# Designing a minibinder against a DUF559 domain

How can a small helical protein hold a surface on which hydrophobic patches alternate with charges? It must cover the nonpolar side chains while giving nearby polar groups either a partner or access to water. Our target, a DUF559 domain-containing protein from the Microgenomates group, poses this problem to a 66-residue minibinder. Nothing here is measured: all structures and binding effects are predicted.

Target sequence: MGTYTFTEQARALYEALVRKGLMASPEHNDGHKRVDIAIIPAKIYIEIDGLQHFTDPKQIEADFSRDHHSDVGHFDTIRIPNIIIKNHLDEVVNAIAEVVAKRIQK

Starting binder: SAELRRFLPEGKTFLQTVGRGESAEVKRRIWRRLIRKLEEAVERGESLEDVAAAEMARVIRELLAR

Predicted complex (target, then binder):
Amino acid sequence: MGTYTFTEQARALYEALVRKGLMASPEHNDGHKRVDIAIIPAKIYIEIDGLQHFTDPKQIEADFSRDHHSDVGHFDTIRIPNIIIKNHLDEVVNAIAEVVAKRIQK
Amino acid sequence: SAELRRFLPEGKTFLQTVGRGESAEVKRRIWRRLIRKLEEAVERGESLEDVAAAEMARVIRELLAR
Repeated sequence: MGTYTFTEQARALYEALVRKGLMASPEHNDGHKRVDIAIIPAKIYIEIDGLQHFTDPKQIEADFSRDHHSDVGHFDTIRIPNIIIKNHLDEVVNAIAEVVAKRIQK
Repeated sequence: SAELRRFLPEGKTFLQTVGRGESAEVKRRIWRRLIRKLEEAVERGESLEDVAAAEMARVIRELLAR
């Protein structure tokens, strides 16, 4: 397997999701930003995060402190570190597929 | 350990994102569980990456399948 880039890892995840029969849309634009992958029927957005995104400890801590009380039926966004995609693709794909199957059957 | 410290930002970002709609209590419980498993992996000489990947898959199933 070659050296992975952010685009390569997003493509690998997308292709694996399609191979599982999921209705994944790559490079989806939601009107504000492009997300790497969307699975619209299950209301899931997926983004592959690189190391640069992890260098802001204040933002990570603020999210924990601010905590949600808003629980909305909107899209759920998951962010997956690229190294997990690189070396553990099947584990992530299987978990996503299980969630998608459950949401679509409802 | 330095290896654990290097891995923490990736775990935090993922858990923060997946748990966006969850209470602070749930997020802290998930975070503490991840840290405990990573610390055990360091002690046993196991791959932190493998442990983090398994925990992320577990969290995806627990939170997004509700």

At the outset, binder helix 1 lies along the target strand containing Ile78, helix 2 reaches target Phe64, and helix 3 runs from target Ile83 to Arg103. Each step alters the parent sequence, meaning the best design so far, and is compared with it.

## Step 1: T13V

By the model's reckoning, T13V in helix 1 binds about as well as the parent sequence. Threonine lies against target Asp49, whereas valine, with a methyl replacing the hydroxyl, meets target Phe54 and Pro81. Binder Glu10 meanwhile leaves target Pro81, among other adjustments, so gains and losses may cancel. Thr13 stays.

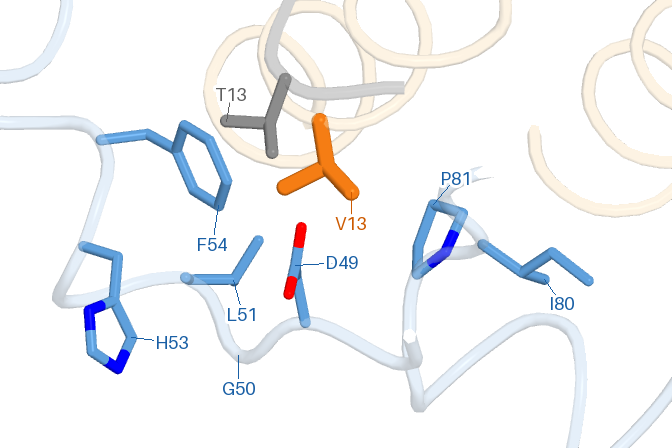
T13V near target Asp49, Phe54 and Pro81, with the old side chain gray, the new one orange and target residues blue. These views use one predicted model apiece and draw its polar contacts as dashes; the text goes by what most predictions agree on, which may be fewer bonds.

## Step 2: Q16R and K27T

The predicted effect of Q16R and K27T is detrimental. In the parent sequence, Gln16 of helix 1 grazes target Asp63, and Lys27 of helix 2 rests on target Phe64. Threonine may be too short to reach that ring, but the variant cannot be placed reliably, and either substitution could be responsible.

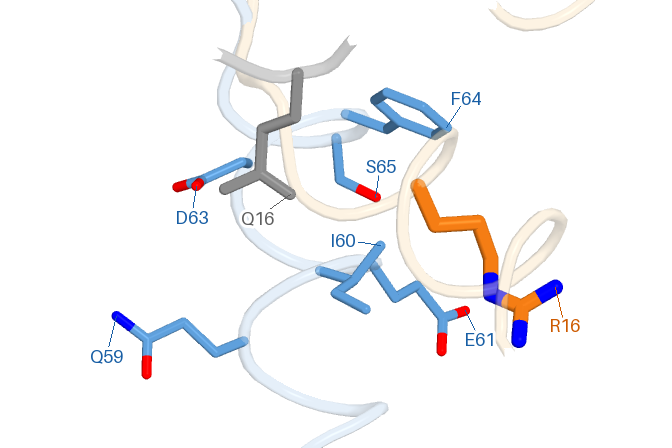
Q16R near target Asp63 and Phe64, overlaid on the parent's pose.

## Step 3: R20A, A53L and I60R

Set against the parent sequence, this variant is a weaker predicted binder. Its loop residue Arg20 originally skims target Asp76, while in helix 3 Ala53 fits against target Ile84 and His88, and Ile60 against target Ala95. No dependable pose emerges; leucine may crowd its site, or the new arginine may bring charge into a nonpolar one.

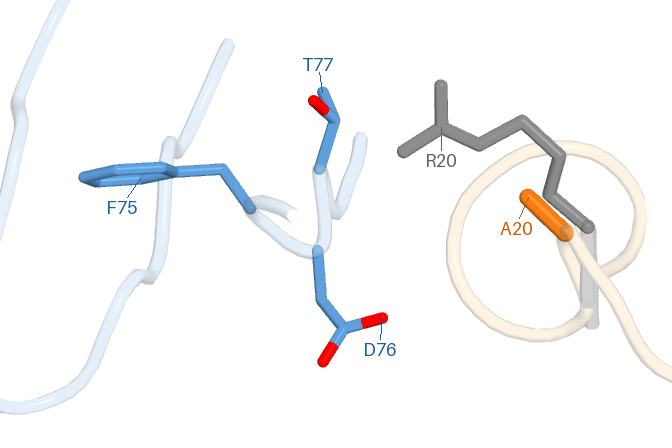
R20A near target Asp76, overlaid on the parent's pose.

## Step 4: E49R and A57D

The modelled complex bearing E49R and A57D, both in helix 3, is likely far looser, and its geometry is uncertain. Binder Glu49 hydrogen-bonds to target Asn87 and His88, which a charge reversal could disrupt. Binder Ala57 sits just off target Glu91 and Ala95, so aspartate there may be repelled.

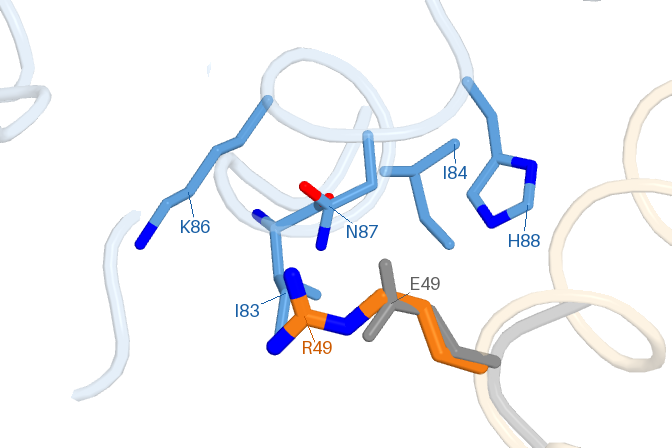
E49R near target Asn87 and His88, overlaid on the parent's pose.

## Step 5: Q16D, A57E and I60A

The model reckons this variant a much weaker binder and finds no clear placement for it. The parent's Gln16 only brushes target Asp63. In helix 3, A57E puts an acid near target Glu91, while I60A trims the side chain covering target Ala95. Repulsion and lost packing are both plausible causes.

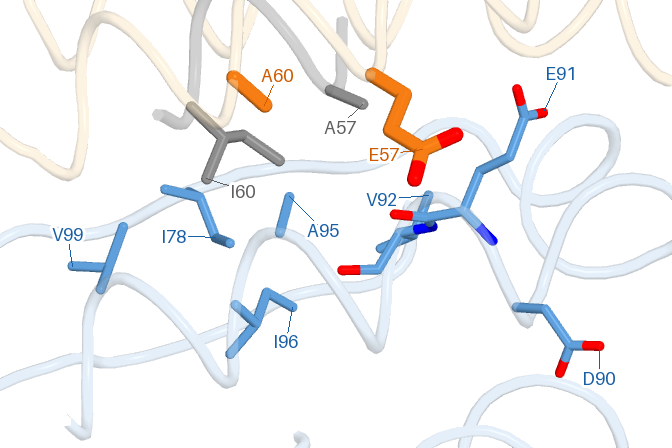
I60A and A57E near target Ile78, Glu91 and Ala95, overlaid on the parent's pose.

## Step 6: E10K, E49R and A57V

The computed effect of these substitutions is strongly detrimental. They reverse the charges of binder Glu10, beside target Pro81, and binder Glu49, the partner of target Asn87 and His88, while enlarging binder Ala57. With no trustworthy pose, the cause is open, although E49R recurs from step 4.

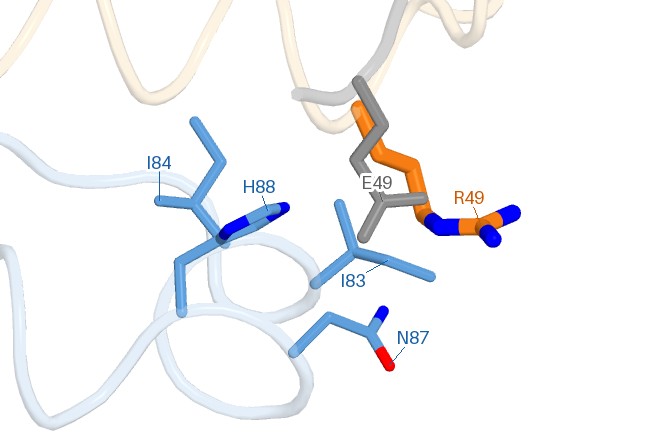
E49R near target Ile83, Asn87 and His88.

## Step 7: G11L

The G11L variant is a stronger predicted binder and becomes the parent sequence. Neither residue at this helix 1 position keeps steady contact with the target. Leucine favors a helix more than glycine does, so the benefit may be indirect. Binder Gln16 now reaches target Phe64 and binder Met56 reaches target Ile80, although binder Glu49 lets go of target Asn87.

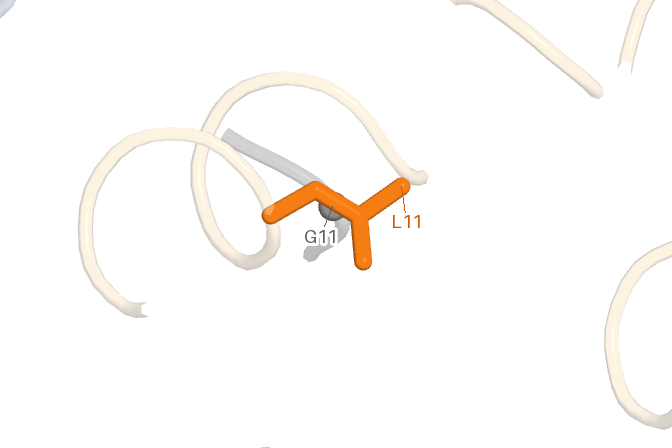
G11L, with no target residue close enough to draw.

## Step 8: E10R, Q16D and R20P

With these substitutions, the predicted complex is likely looser. Binder Arg10 keeps the contact with target Pro81, but Asp16 only grazes target Phe64, where glutamine packed. Binder Pro20 meets target His69, giving up arginine's salt bridge to target Asp71, and binder Lys27 loses its bridge to target Asp67. The missing charge pairs may explain the decline.

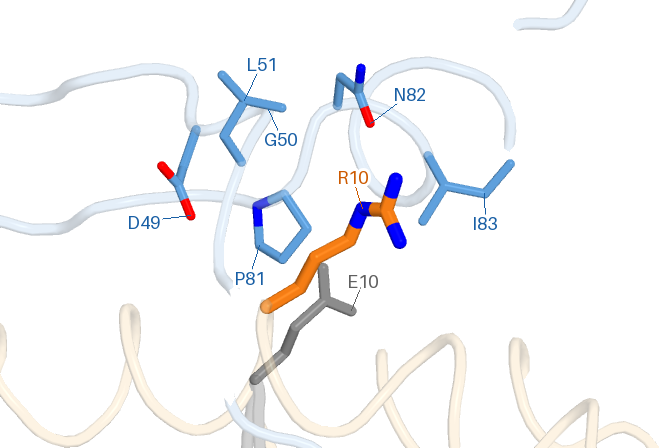
E10R near target Asp49, Pro81 and Ile83.

## Step 9: P9G and Q16D

By the model's reckoning, P9G with Q16D, both in helix 1, binds more strongly, and the pair is carried forward. Binder Pro9 has no persistent contact in the parent, and glycine just skims target Ile60. Binder Asp16 again loosens the packing on target Phe64. These contacts do not explain the gain, though removing proline may relieve helical strain.

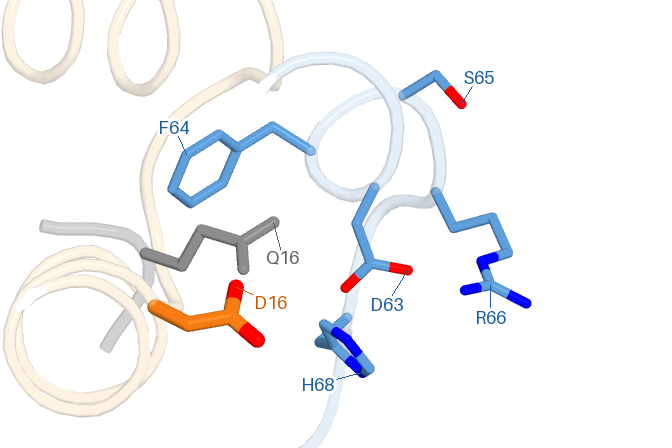
Q16D near target Asp63, Phe64 and Ser65.

## Step 10: R6V and K12V

The predicted effect of these helix 1 substitutions is severely detrimental, leaving the pose unresolved. The parent's Arg6 lightly touches target Leu51 and Phe54. Its Lys12 does more, lying across target Ile60 and Phe64 and forming a salt bridge with target Asp63. Valine offers neither that reach nor that charge.

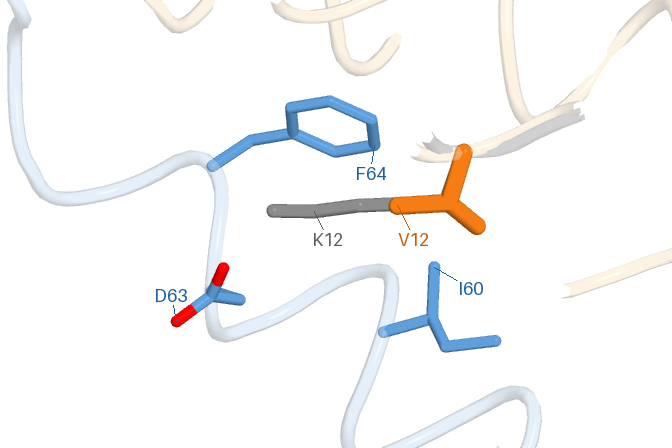
K12V near target Ile60, Asp63 and Phe64, overlaid on the parent's pose.

## Step 11: F14A and W31R

Compared with the parent sequence, this variant is expected to bind far more weakly. Phe14 in binder helix 1 covers target Ile78, and Trp31 in helix 2 meets target Phe64. Losing both aromatic rings probably removes important hydrophobic packing, though no reliable structure shows how.

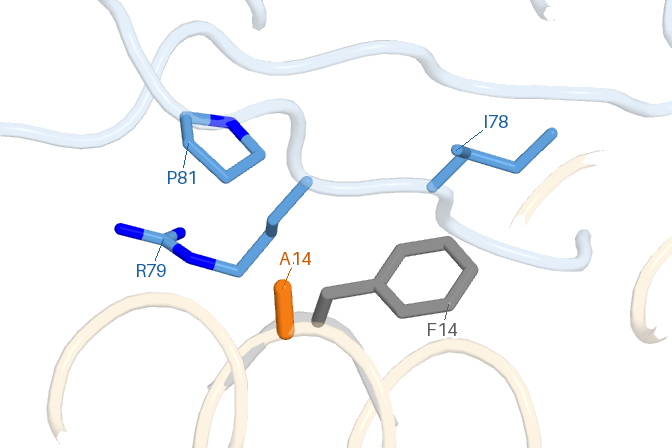
F14A near target Ile78, Arg79 and Pro81, overlaid on the parent's pose.

## Step 12: L15M, W31F and A57E

The modelled complex with these substitutions is likely much looser, with no settled pose. Binder Leu15 and Trp31 both contact target Phe64, and their replacements remain hydrophobic. Binder Ala57 now rests against target Glu91, making the added acid a natural suspect.

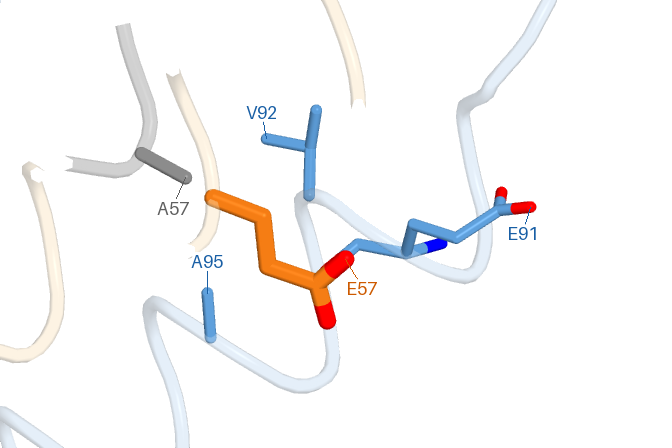
A57E near target Glu91, Val92 and Ala95.

## Step 13: F14Y, K27R and L64F

The model rates this variant a far weaker binder. Binder position 14 leaves target Ile78, its new tyrosine hydrogen-bonding to the backbone of target Arg79. Arg27 loses lysine's light contact with target Phe64 and Arg66. In helix 3, phenylalanine keeps the contacts of binder Leu64 and adds target Thr77. The binder shifts, and its Thr17 leaves the target strand, suggesting that the new contacts cost more than they return.

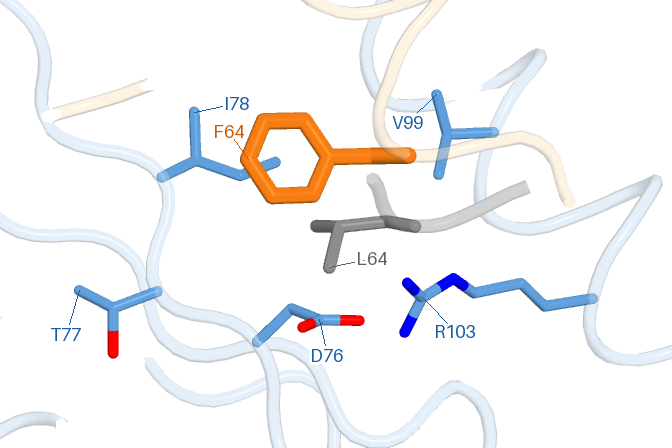
L64F near target Asp76, Thr77, Ile78, Val99 and Arg103.

## Step 14: E10F, A24L and W31F

The computed effect of these substitutions is favorable, and all enter the parent sequence. Binder Phe10 keeps glutamate's contact with target Pro81 and adds target Gln52. In helix 2, Leu24 trades alanine's backbone hydrogen bond to target Asp67 for packing against target Phe64 and Arg66, while Phe31 stays on that same ring. Binder Glu49 also regains a hydrogen bond to target His88. Broader nonpolar coverage probably helps, but the credit cannot be divided.

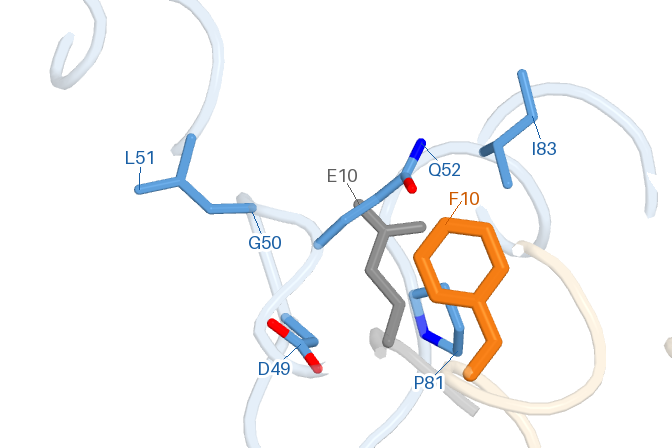
E10F near target Gln52, Pro81 and Ile83.

## Step 15: L8N and A57E

Against the parent sequence, this variant is a much weaker predicted binder, and its placement is uncertain. Binder Leu8 has no lasting target contact, but asparagine could destabilize helix 1. A57E again brings an acid toward target Glu91.

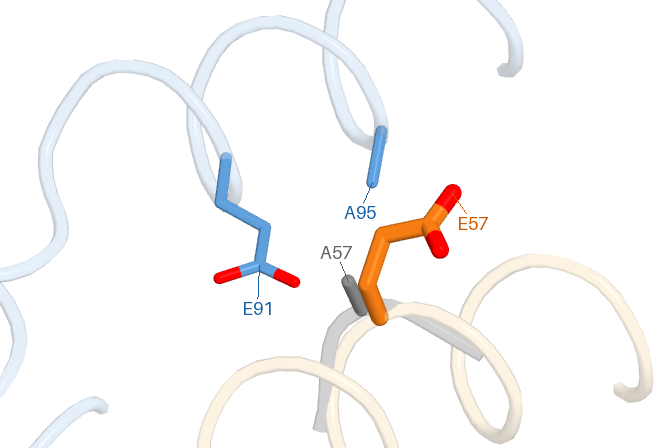
A57E near target Glu91 and Ala95, overlaid on the parent's pose.

## Step 16: R20A

The predicted complex bearing R20A is likely about as tight as the parent's. The loop arginine lies against target Asp67, whereas alanine only brushes target His68, and binder Thr13 picks up target Arg79. Arg20 is retained, but seems dispensable in this background.

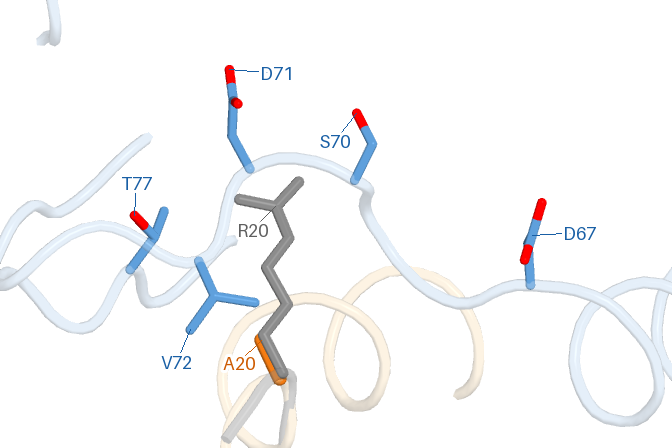
R20A near target Asp67, Ser70 and Asp71.

## Step 17: A52G

By the model's reckoning, A52G binds far more weakly and has no well-defined pose. Binder Ala52 makes no steady target contact, so lost interface packing is not the explanation. Glycine may destabilize helix 3 between binder Glu49 and Ala53, which both face the target.

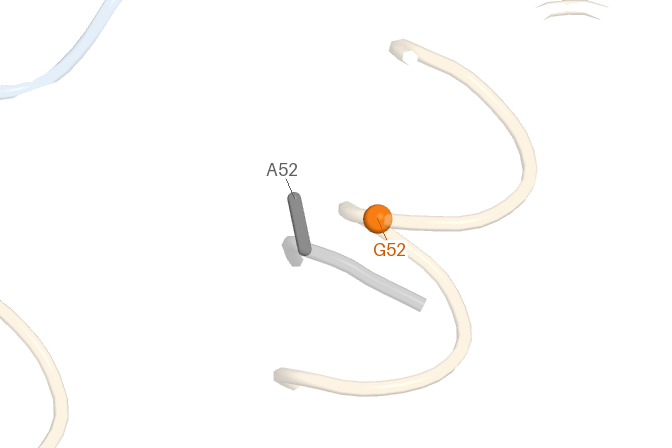
A52G, with no target residue near enough to draw.

## Step 18: A57E

The predicted effect of A57E alone is detrimental. Where alanine just touches target Glu91 and Ala95, glutamate presses against the like-charged Glu91. The binder shifts: its Glu49 loses target His88 and its Thr17 loses target Arg79, while its Arg6 and Phe7 find target Pro81. Repulsion probably drives this, and may contribute to the larger losses in steps 5, 12 and 15.

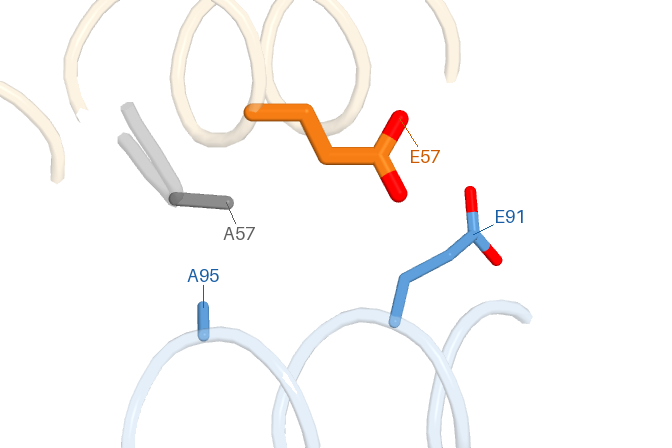
A57E near target Glu91 and Ala95.

## Step 19: K27N

Set against the parent sequence, K27N is expected to bind far more weakly. Binder Lys27 lays its long chain on target Phe64 and hydrogen-bonds to the backbone of target Ser65. Asparagine is probably too short to do both, although the variant yields no dependable pose.

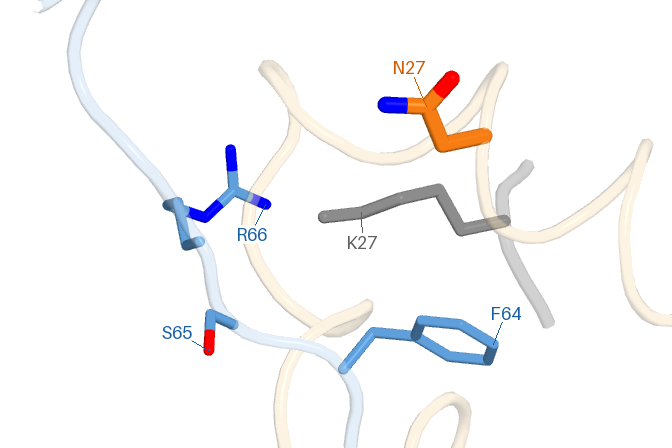
K27N near target Phe64, Ser65 and Arg66, overlaid on the parent's pose.

## What the target asks of a binder

The best design is that of step 14, carrying P9G, E10F, G11L, Q16D, A24L and W31F. It is predicted to bind far better than the starting sequence, with a confidently modelled interface.

Final binder: SAELRRFLGFLKTFLDTVGRGESLEVKRRIFRRLIRKLEEAVERGESLEDVAAAEMARVIRELLAR

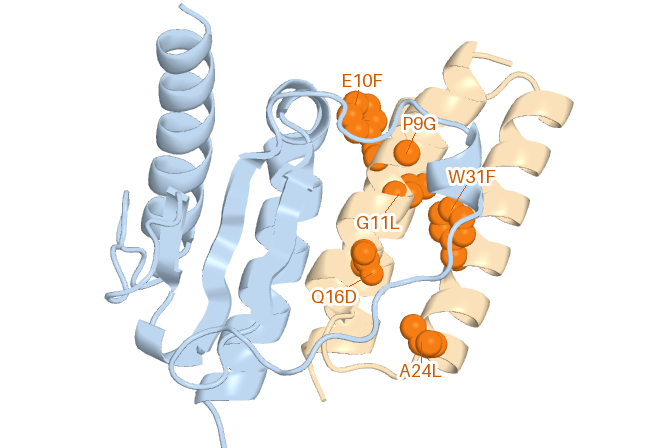
The final complex, with the target pale blue, the binder pale orange and side chains that differ from the start as orange spheres.

The predictions favor surrounding target Phe64 with hydrophobic residues and long lysine chains, here binder Leu15, Leu24, Phe31, Lys12 and Lys27. They also favor nonpolar cover for target Ile78, Pro81 and Ile84, supplied by binder Phe10, Phe14, Ala53, Met56, Ile60 and Leu64, though these positions are not tested singly.

Polar partners complete the modelled interface. Binder Glu49 and Asp50 hydrogen-bond to target His88, binder Arg61 pairs with target Glu98, and binder Val18 bonds backbone to backbone with target Thr77. Binder positions 13 and 20 appear more tolerant.

The predictions argue against an acid at binder position 57, facing target Glu91, and against shortening binder Lys27; the best design keeps a small alanine at the first and the full lysine at the second. Away from the interface, they favor helix-forming residues over glycine at binder positions 11 and 52.